Computed interface changes in a nanobody directed at a bacterial Rho-GAP domain-containing protein

The target is a Rho-GAP domain-containing protein from Betaproteobacteria, possibly one domain of a longer chain.

Target sequence: MSTAGLFSRTGVRYEVALDVLGAIIAHHSEQIAIERDKPQPDENAIKVAELAKSSLRDLREALEPDDEDGIESVIQRFGQQARDLYASN

Starting nanobody, the first baseline, numbered sequentially along the chain: QVQLQESGGGLVQAGGSLRLSCAGSGRIENFIIIAWFRQAPGKEREFVSSIDIGSGSPVYRDSVKGRFTIARDNAANAVYLQMNSLKPEDTAVYYCAALNIIPVSAYWGQGTQVTVSS

Predicted structure:
């Protein structure tokens, strides 16, 4: 069943949505770490990024595999930004 | 560049109310969150409230819970902070901030002064 779910269109789109959110969360985690290593970190910017990261994590954890509208909304809203992160090799 | 603009600050007597608004030059659904911070003279800037743009779920600092309400205006490209039962310790410059998905840096408004007289 998991293999069939992996290759179904809905299952593929669900995994894409999770990967998109995961990529953006990881990017923010990296940028926060870079900011913290600066001689004079911007603590308020870090706080805002941590709040945003928490919101993305909650969205990722709440997304259900059968929520087709939610899956497509995530991909539409965040997909371009995730592609931009990968394109900057 | 995203530009944020606060409005609604002013002078009010203790126990009074003010409504702050945060409007952006771009569409707010491009942000993950919009947040309010405040800074009193000689103090560190502190978190007041935030709202998840997608879900509308708010977060509040404990000292403002039950007095302040943050909400997205469904018809407008804006977020507001309704401040009720104001106290002199709420006196500060209030800043809105937003996080775009990329880059991680917060975008800050210029600030609006809130002064609560006793």
């Amino acid at each position: 069943m998991s293999t069939a779910g992996l290759f179904s269109r809905t299952g593929v789109r669900y995994e894409v949505a999770l990967d998109v959110l995961g990529a953006i969360i990881a990017h923010h985690s990296e940028q926060i770490a870079i900011e913290r290593d600066k001689p004079q970190p911007d603590e308020n910017a870090i706080k805002v990024a941590e709040l945003a990261k928490s919101s993305l994590r909650d969205l990722r954890e709440a997304l259900e595999p059968d929520d087709e509208d939610g899956i497509e909304s995530v991909i539409q809203r965040f997909g371009q930004q995730a592609r931009d992160l990968y394109a900057s090799n | 560049q995203v530009q944020l603009q606060e409005s609604g600050g002013g002078l009010v007597q203790a126990g009074g109310s003010l409504r702050l608004s945060c409007a952006g030059s771009g569409r707010i659904e491009n942000f993950i969150i919009i947040a309010w911070f405040r800074q009193a003279p000689g103090k560190e800037r502190e978190f007041v409230s935030s709202i998840d743009i997608g879900s509308g779920s708010p977060v509040y600092r404990d000292s403002v819970k039950g007095r302040f309400t943050i909400a997205r205006d469904n018809a407008a490209n804006a977020v507001y902070l309704q401040m009720n039962s104001l106290k002199p310790e709420d006196t500060a410059v209030y800043y809105c901030a937003a996080l775009n998905i990329i880059p991680v840096s917060a975008y800050w408004g210029q600030g609006t002064q809130v002064t609560v007289s006793s």

All structures and outcomes below were computed, none was measured, and whether any of these designs binds in reality is unknown.

Variant 1. Ile33→Thr + Ser50→Ile was predicted to bind worse than the baseline, which was kept. In the baseline, Ile33 in CDR1 packed against target Val48, Leu51 and Ala52, while Ser50 in CDR2 only came near Leu51. The variant gave no reliable complex, so its new contacts cannot be read. Threonine's polar hydroxyl probably suits that greasy patch less well than isoleucine, but the pair does not show which replacement did the harm.

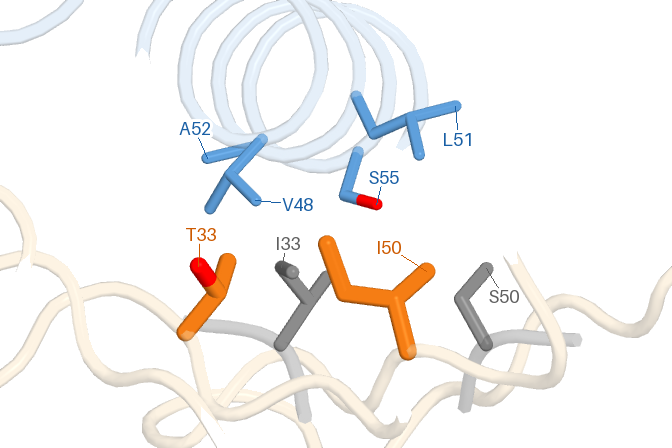
Close-up of Ile33→Thr and Ser50→Ile with target residues Val48, Leu51, Ala52 and Ser55; the old side chains are gray, the new ones orange and the target's residues blue. Here and below, any dashes link polar atoms that lie close in one sampled model; the discussion ignores those that don't recur across predictions.

Variant 2. Asp52→Asn + Ile101→Glu underperformed the baseline in silico and was not carried forward. Asp52 in CDR2 had hydrogen-bonded to target Ser55, and Ile101 in CDR3 had packed on Ile24, Phe78 and Gln81. Neither replacement could be placed with confidence. A likely contributor is the charge of glutamate, which is costly to bury beside Ile24 and Phe78, though the loss of Asp52 may also have mattered.

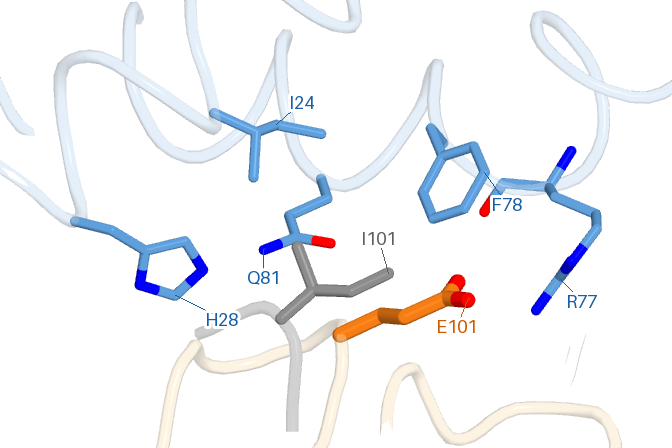
Close-up of Ile101→Glu with target residues Ile24, His28, Arg77, Phe78 and Gln81.

Variant 3. Ile101→Val + Ile102→Thr was predicted to be tolerated, performing about as well as the baseline, which stayed in place. Val101 still packed on target Ile24 and Gln81 and reached Leu85, but no longer touched Phe78. At the neighboring CDR3 position, Ile102 had packed on Gln81, Asp84 and Leu85, whereas Thr102 held no lasting contact. The result suggests that valine, being hydrophobic like isoleucine, preserved enough of the packing at 101.

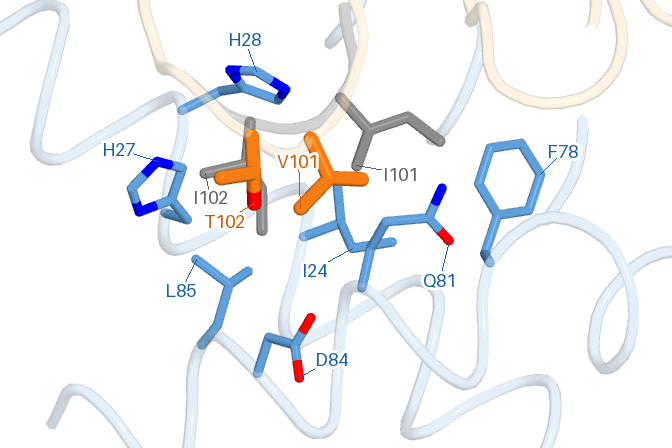
Close-up of Ile101→Val and Ile102→Thr with target residues Ile24, His27, His28, Phe78, Gln81, Asp84 and Leu85.

Variant 4. Ile53→Asn + Leu99→Phe was predicted to be damaging, and the baseline was unchanged. Leu99, in CDR3, had packed on target His28, Val48, Ala49 and Ala52; Ile53, in CDR2, had merely approached Arg77. The model of the variant was too uncertain to show replacement contacts. Phenylalanine is bulkier than leucine and may have crowded the helical surface around the two alanines, but the change at 53 was not tested separately.

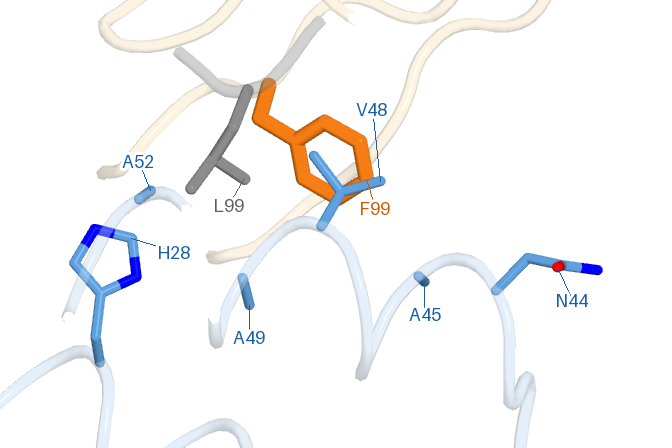
Close-up of Leu99→Phe with target residues His28, Asn44, Ala45, Val48, Ala49 and Ala52.

Variant 5. Ser50→Gln + Leu99→Lys was predicted to bind worse, leaving the baseline as it was. Leu99 again gave up its packing on target His28, Val48, Ala49 and Ala52, and Ser50 its slight approach to Leu51. No trustworthy arrangement replaced them. Lysine's positive charge is a plausible reason, since Val48 and the alanines offer it no partner, yet glutamine at 50 could also have contributed.

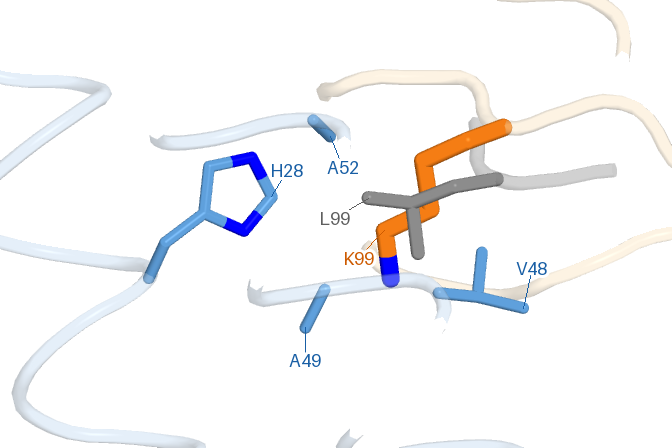
Close-up of Leu99→Lys with target residues His28, Val48, Ala49 and Ala52.

Variant 6. Phe31→Leu + Ser50→Arg was predicted to be neutral, so the baseline stood. The backbone of Phe31 in CDR1 had hydrogen-bonded to target Arg77; Leu31 only came close to it. Arg50 was far busier than Ser50, packing on Leu51 and Ser55, hydrogen-bonding to Ser54 and forming a salt bridge with Asp58. Elsewhere, Ile32 and Ile33 lost their packing on Ala52. These losses may have offset the new charge pairing.

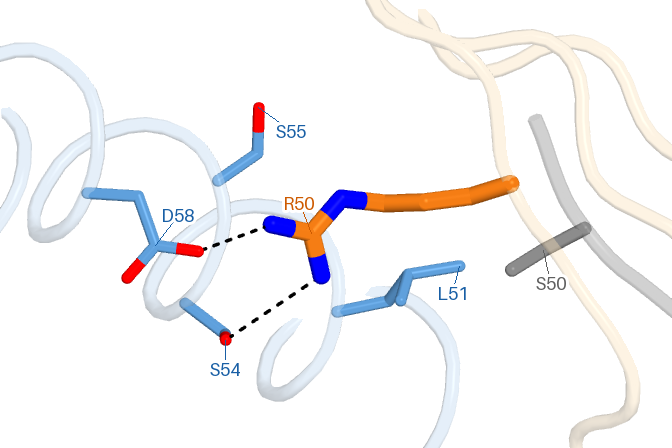
Close-up of Ser50→Arg with target residues Leu51, Ser54, Ser55 and Asp58.

Variant 7. Asp52→Leu + Leu99→Phe underperformed in silico, and neither replacement was kept. Asp52 had supplied a hydrogen bond to target Ser55, which leucine's side chain cannot make. Leu99 had packed on His28, Val48, Ala49 and Ala52. With no dependable pose for the variant, the damage cannot be divided between the lost polar contact and the larger aromatic ring.

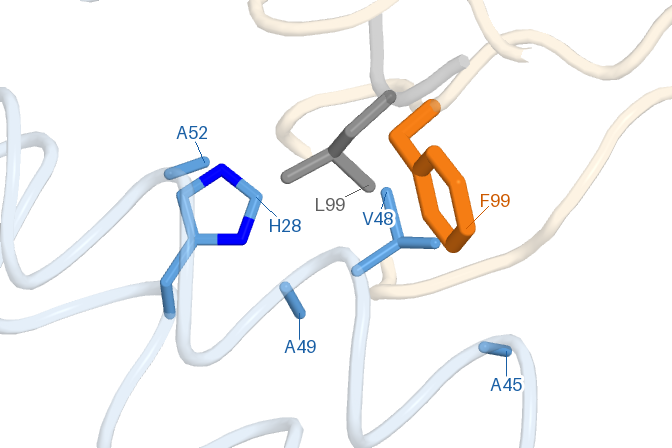
Close-up of Leu99→Phe with target residues His28, Ala45, Val48, Ala49 and Ala52.

Variant 8. Ile32→Asn + Asp52→Lys was predicted to be damaging relative to the baseline, which was retained. Ile32 in CDR1 had packed on target His28, Ala52 and Leu56, and Asp52 had hydrogen-bonded to Ser55. The new contacts could not be modelled confidently. Asparagine is polar and probably a poor substitute beside Ala52 and Leu56; lysine also reversed the charge at 52, so the cause remains shared.

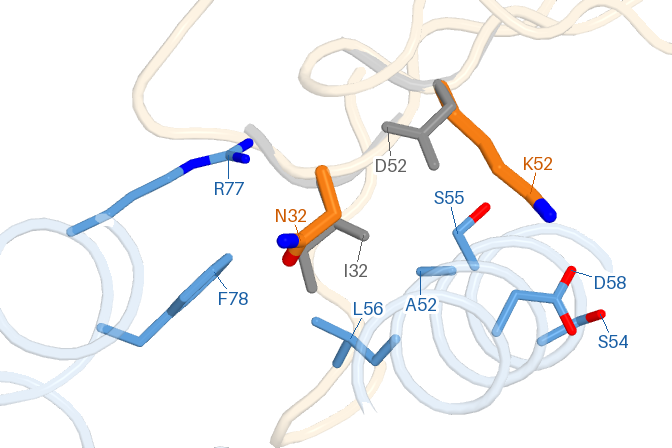
Close-up of Ile32→Asn and Asp52→Lys, with the variant laid onto the earlier design's pose, and target residues Ala52, Ser54, Ser55, Leu56, Asp58, Arg77 and Phe78.

Variant 9. Ile32→Val + Asn100→Phe was predicted to bind worse and was set aside. Ile32 had packed on target His28, Ala52 and Leu56, while Asn100 in CDR3 had only neared His28. Valine is still hydrophobic but shorter, so it may have filled the space less well. The large aromatic ring at 100 is an equally open explanation, because the variant's pose was not reliable.

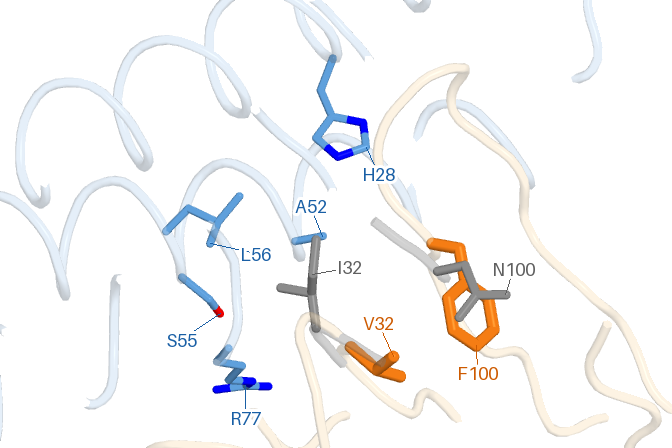
Close-up of Ile32→Val and Asn100→Phe, with the variant laid onto the earlier design's pose, and target residues His28, Ala52, Ser55, Leu56 and Arg77.

Variant 10. Phe31→Met + Ala97→Ile performed about the same as the baseline in silico and did not replace it. Met31 kept no lasting contact with the target, so the backbone hydrogen bond to Arg77 was gone. Ile97, in CDR3, approached Val48 and Leu51 without packing firmly. Ile32 gained Phe78 but lost Ala52 and Leu56, while Ile101 gained Leu56. This exchange of contacts is consistent with little net change.

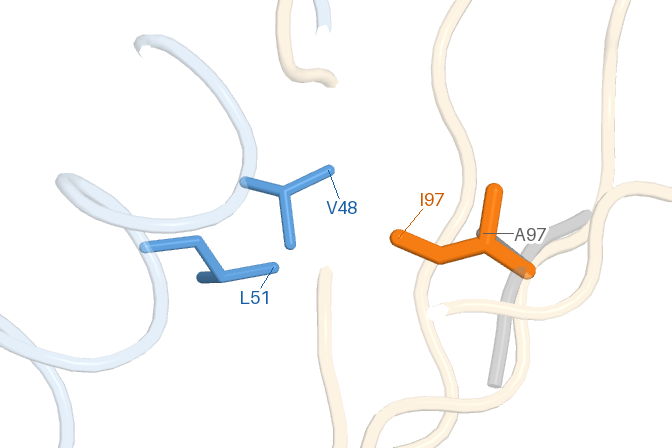
Close-up of Ala97→Ile, with the old binder laid onto the new pose, and target residues Val48 and Leu51.

Variant 11. Phe31→His + Ala97→Leu was also predicted to be tolerated, with no gain that would displace the baseline. His31 stayed near target Arg77 without the earlier backbone hydrogen bond, and Leu97 packed on Val48. The whole binder shifted: Leu99 gained Leu51, Ile101 gained Leu56 and Ile102 gained Ile24, while Ile32 lost Ala52 and Leu56. Gains and losses again appear roughly balanced.

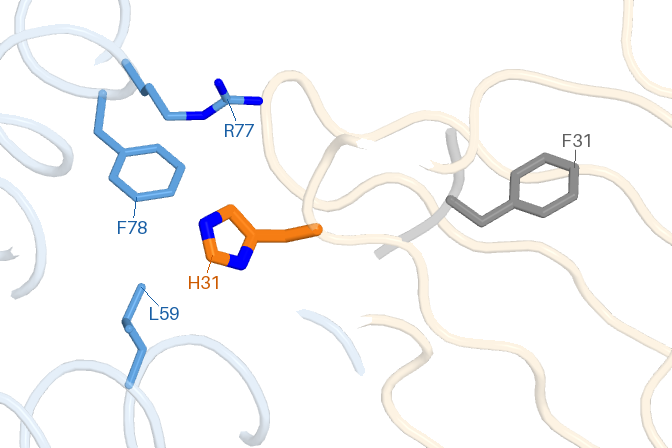
Close-up of Phe31→His, with the old binder laid onto the new pose, and target residues Leu59, Arg77 and Phe78.

Variant 12. Ser57→Arg + Ile102→Val outperformed the baseline in silico, and both replacements were carried forward. Ser57 in CDR2 had made no lasting contact; Arg57 formed a salt bridge with target Asp58. Val102 packed only on Leu85, giving up Gln81 and Asp84, while Ile101 gained His28. The pairing of opposite charges at 57 is the likeliest source of the gain, although the two changes were not separated.

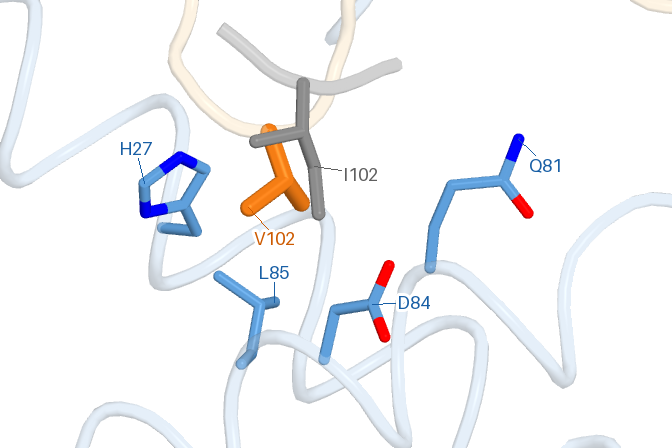
Close-up of Ile102→Val with target residues His27, Gln81, Asp84 and Leu85.

Variant 13. Gly54→Ala + Val102→Gly was predicted to bind worse than the new baseline, which was kept. Gly54 in CDR2 had sat near target Arg77, and Ala54 held no lasting contact. Val102 had packed on Leu85; Gly102 instead made a backbone hydrogen bond to His27, as Ile101 lost its own bond to that residue and its packing on His28. Glycine has no side chain with which to restore the hydrophobic contact, a probable part of the loss.

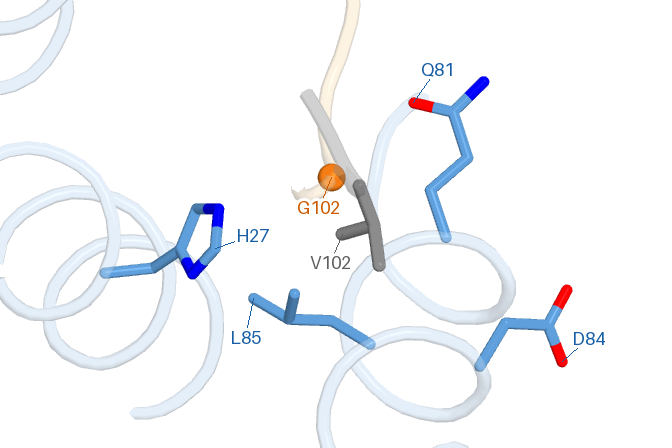
Close-up of Val102→Gly with target residues His27, Gln81, Asp84 and Leu85.

Variant 14. Leu99→Ala + Ile101→Ser was predicted to be strongly advantageous and became the baseline. Leu99 had packed on target Val48 and Ala49; Ala99 only came near Val48 and Ala52. Ile101 had packed on Ile24, His28, Phe78 and Gln81, with a backbone hydrogen bond to His27, whereas Ser101 hydrogen-bonded to Gln81. Trp108, in the framework, gained Val48. The contact count does not explain so large a gain; a smaller residue at 99 may have allowed a better overall fit.

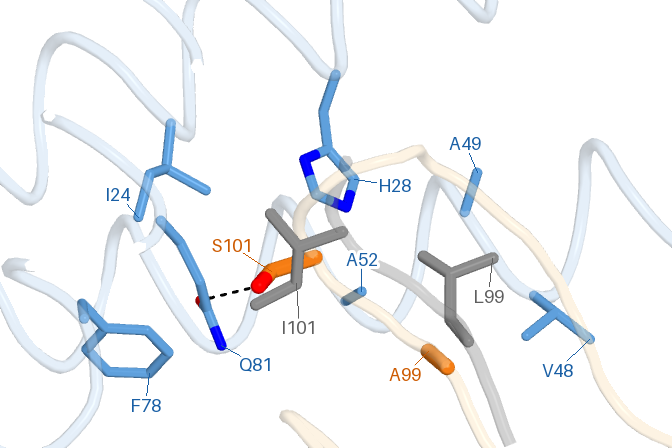
Close-up of Ile101→Ser and Leu99→Ala with target residues Ile24, His28, Val48, Ala49, Ala52, Phe78 and Gln81.

Variant 15. Ile32→Leu + Gly54→Leu was predicted to bind better, and both replacements joined the baseline. Leu32 packed on the same target residues as Ile32: Ala52, Leu56 and Phe78. Leu54 reached towards Ser55, Leu59 and Arg77, where Gly54 had only neared Arg77. Asn30 gained a backbone hydrogen bond to Arg77, but Asp52 now lay close to the like-charged Asp58. The added hydrophobic surface at 54 may have helped, though the pair leaves this unproven.

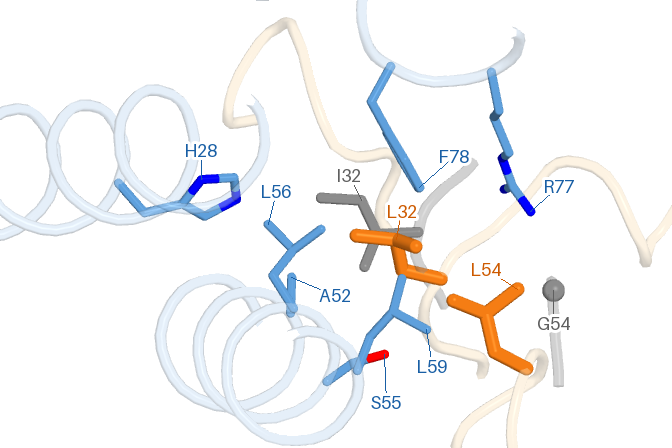
Close-up of Ile32→Leu and Gly54→Leu with target residues His28, Ala52, Ser55, Leu56, Leu59, Arg77 and Phe78.

Variant 16. Leu32→Thr + Leu54→Val was predicted to be severely damaging, so the baseline held. Thr32 kept target Ala52 and Leu56 but lost Phe78. Val54 actually packed on Leu59 and Phe78, and Glu29 and Phe31 gained backbone hydrogen bonds to Arg77. Those gains did not rescue the design. The smaller, more polar threonine is the more likely culprit, given the packing that valine made.

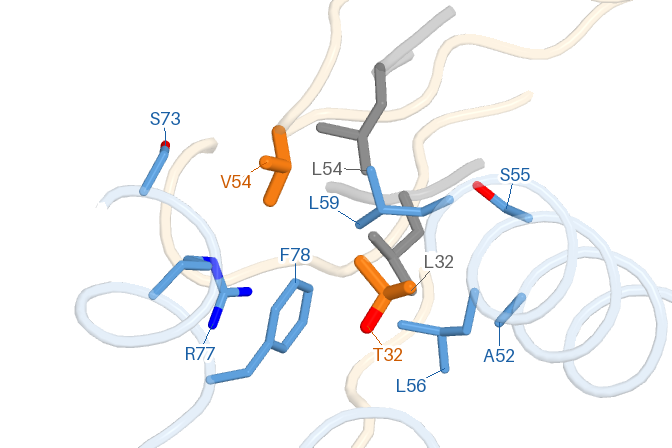
Close-up of Leu32→Thr and Leu54→Val with target residues Ala52, Ser55, Leu56, Leu59, Ser73, Arg77 and Phe78.

Variant 17. Ala99→Leu + Pro103→Ser underperformed the baseline by a wide margin in silico and was rejected. Leu99 packed on target Val48 and Ala52, more firmly than Ala99 had. Ser103, in CDR3, came near His28, where Pro103 had made no lasting contact. Glu29 and Phe31 also gained backbone hydrogen bonds to Arg77. The contacts therefore do not account for the loss, and either replacement could be responsible.

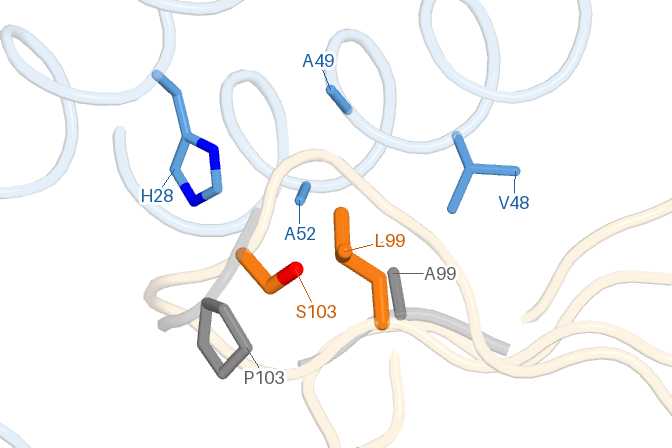
Close-up of Ala99→Leu and Pro103→Ser with target residues His28, Val48, Ala49 and Ala52.

The best design overall was the baseline set by variant 15, carrying Ile32→Leu, Gly54→Leu, Ser57→Arg, Leu99→Ala, Ile101→Ser and Ile102→Val. It was predicted to bind far better than the starting nanobody, with a confidently modelled interface.

Final design: QVQLQESGGGLVQAGGSLRLSCAGSGRIENFLIIAWFRQAPGKEREFVSSIDILSGRPVYRDSVKGRFTIARDNAANAVYLQMNSLKPEDTAVYYCAAANSVPVSAYWGQGTQVTVSS

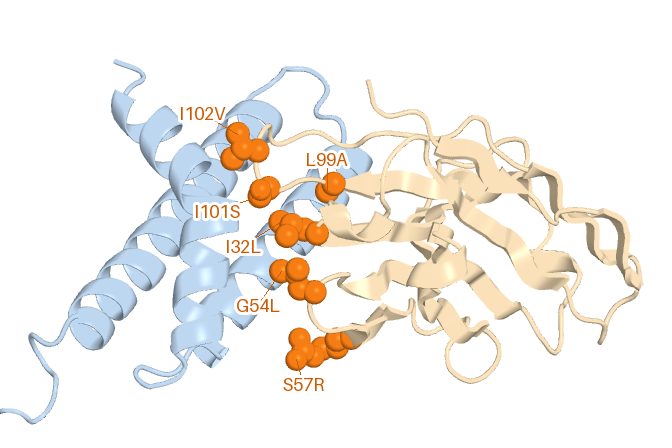
The whole final complex, with the target pale blue, the binder pale orange and the side chains that differ from the start shown as orange spheres.

What this target wants from a binder

The predictions favor a hydrophobic CDR1 against the target's helices. Position 32 should carry a large aliphatic side chain, leucine or isoleucine, facing Ala52, Leu56 and Phe78; variants with asparagine, threonine or the shorter valine all fared worse, each alongside a second change. Isoleucine at 33 packs on Leu51 and Ala52 and is best kept. Position 31 looks permissive.

In CDR2, the predictions favor keeping Asp52, which hydrogen-bonds to Ser55, and placing arginine at 57 to pair with Asp58. A salt bridge alone is no guarantee, since Arg50 made one without a net gain. Leucine at 54 accompanied an improvement.

In CDR3, alanine at 99 and serine at 101 arrived together with the largest gain. Phenylalanine, lysine and a return to leucine at 99 all accompanied losses, so bulk or charge there is best avoided. At 101, serine can hydrogen-bond to Gln81, valine was tolerated, and glutamate is a poor prospect. Valine suits 102 better than glycine appears to. Val104, packing on His28 and Gln31, and the framework residues Phe37, Arg45, Phe47 and Trp108, lying along Asn44, Lys47 and Val48, complete the modelled interface; they were never varied, so the sensible course is to leave them alone.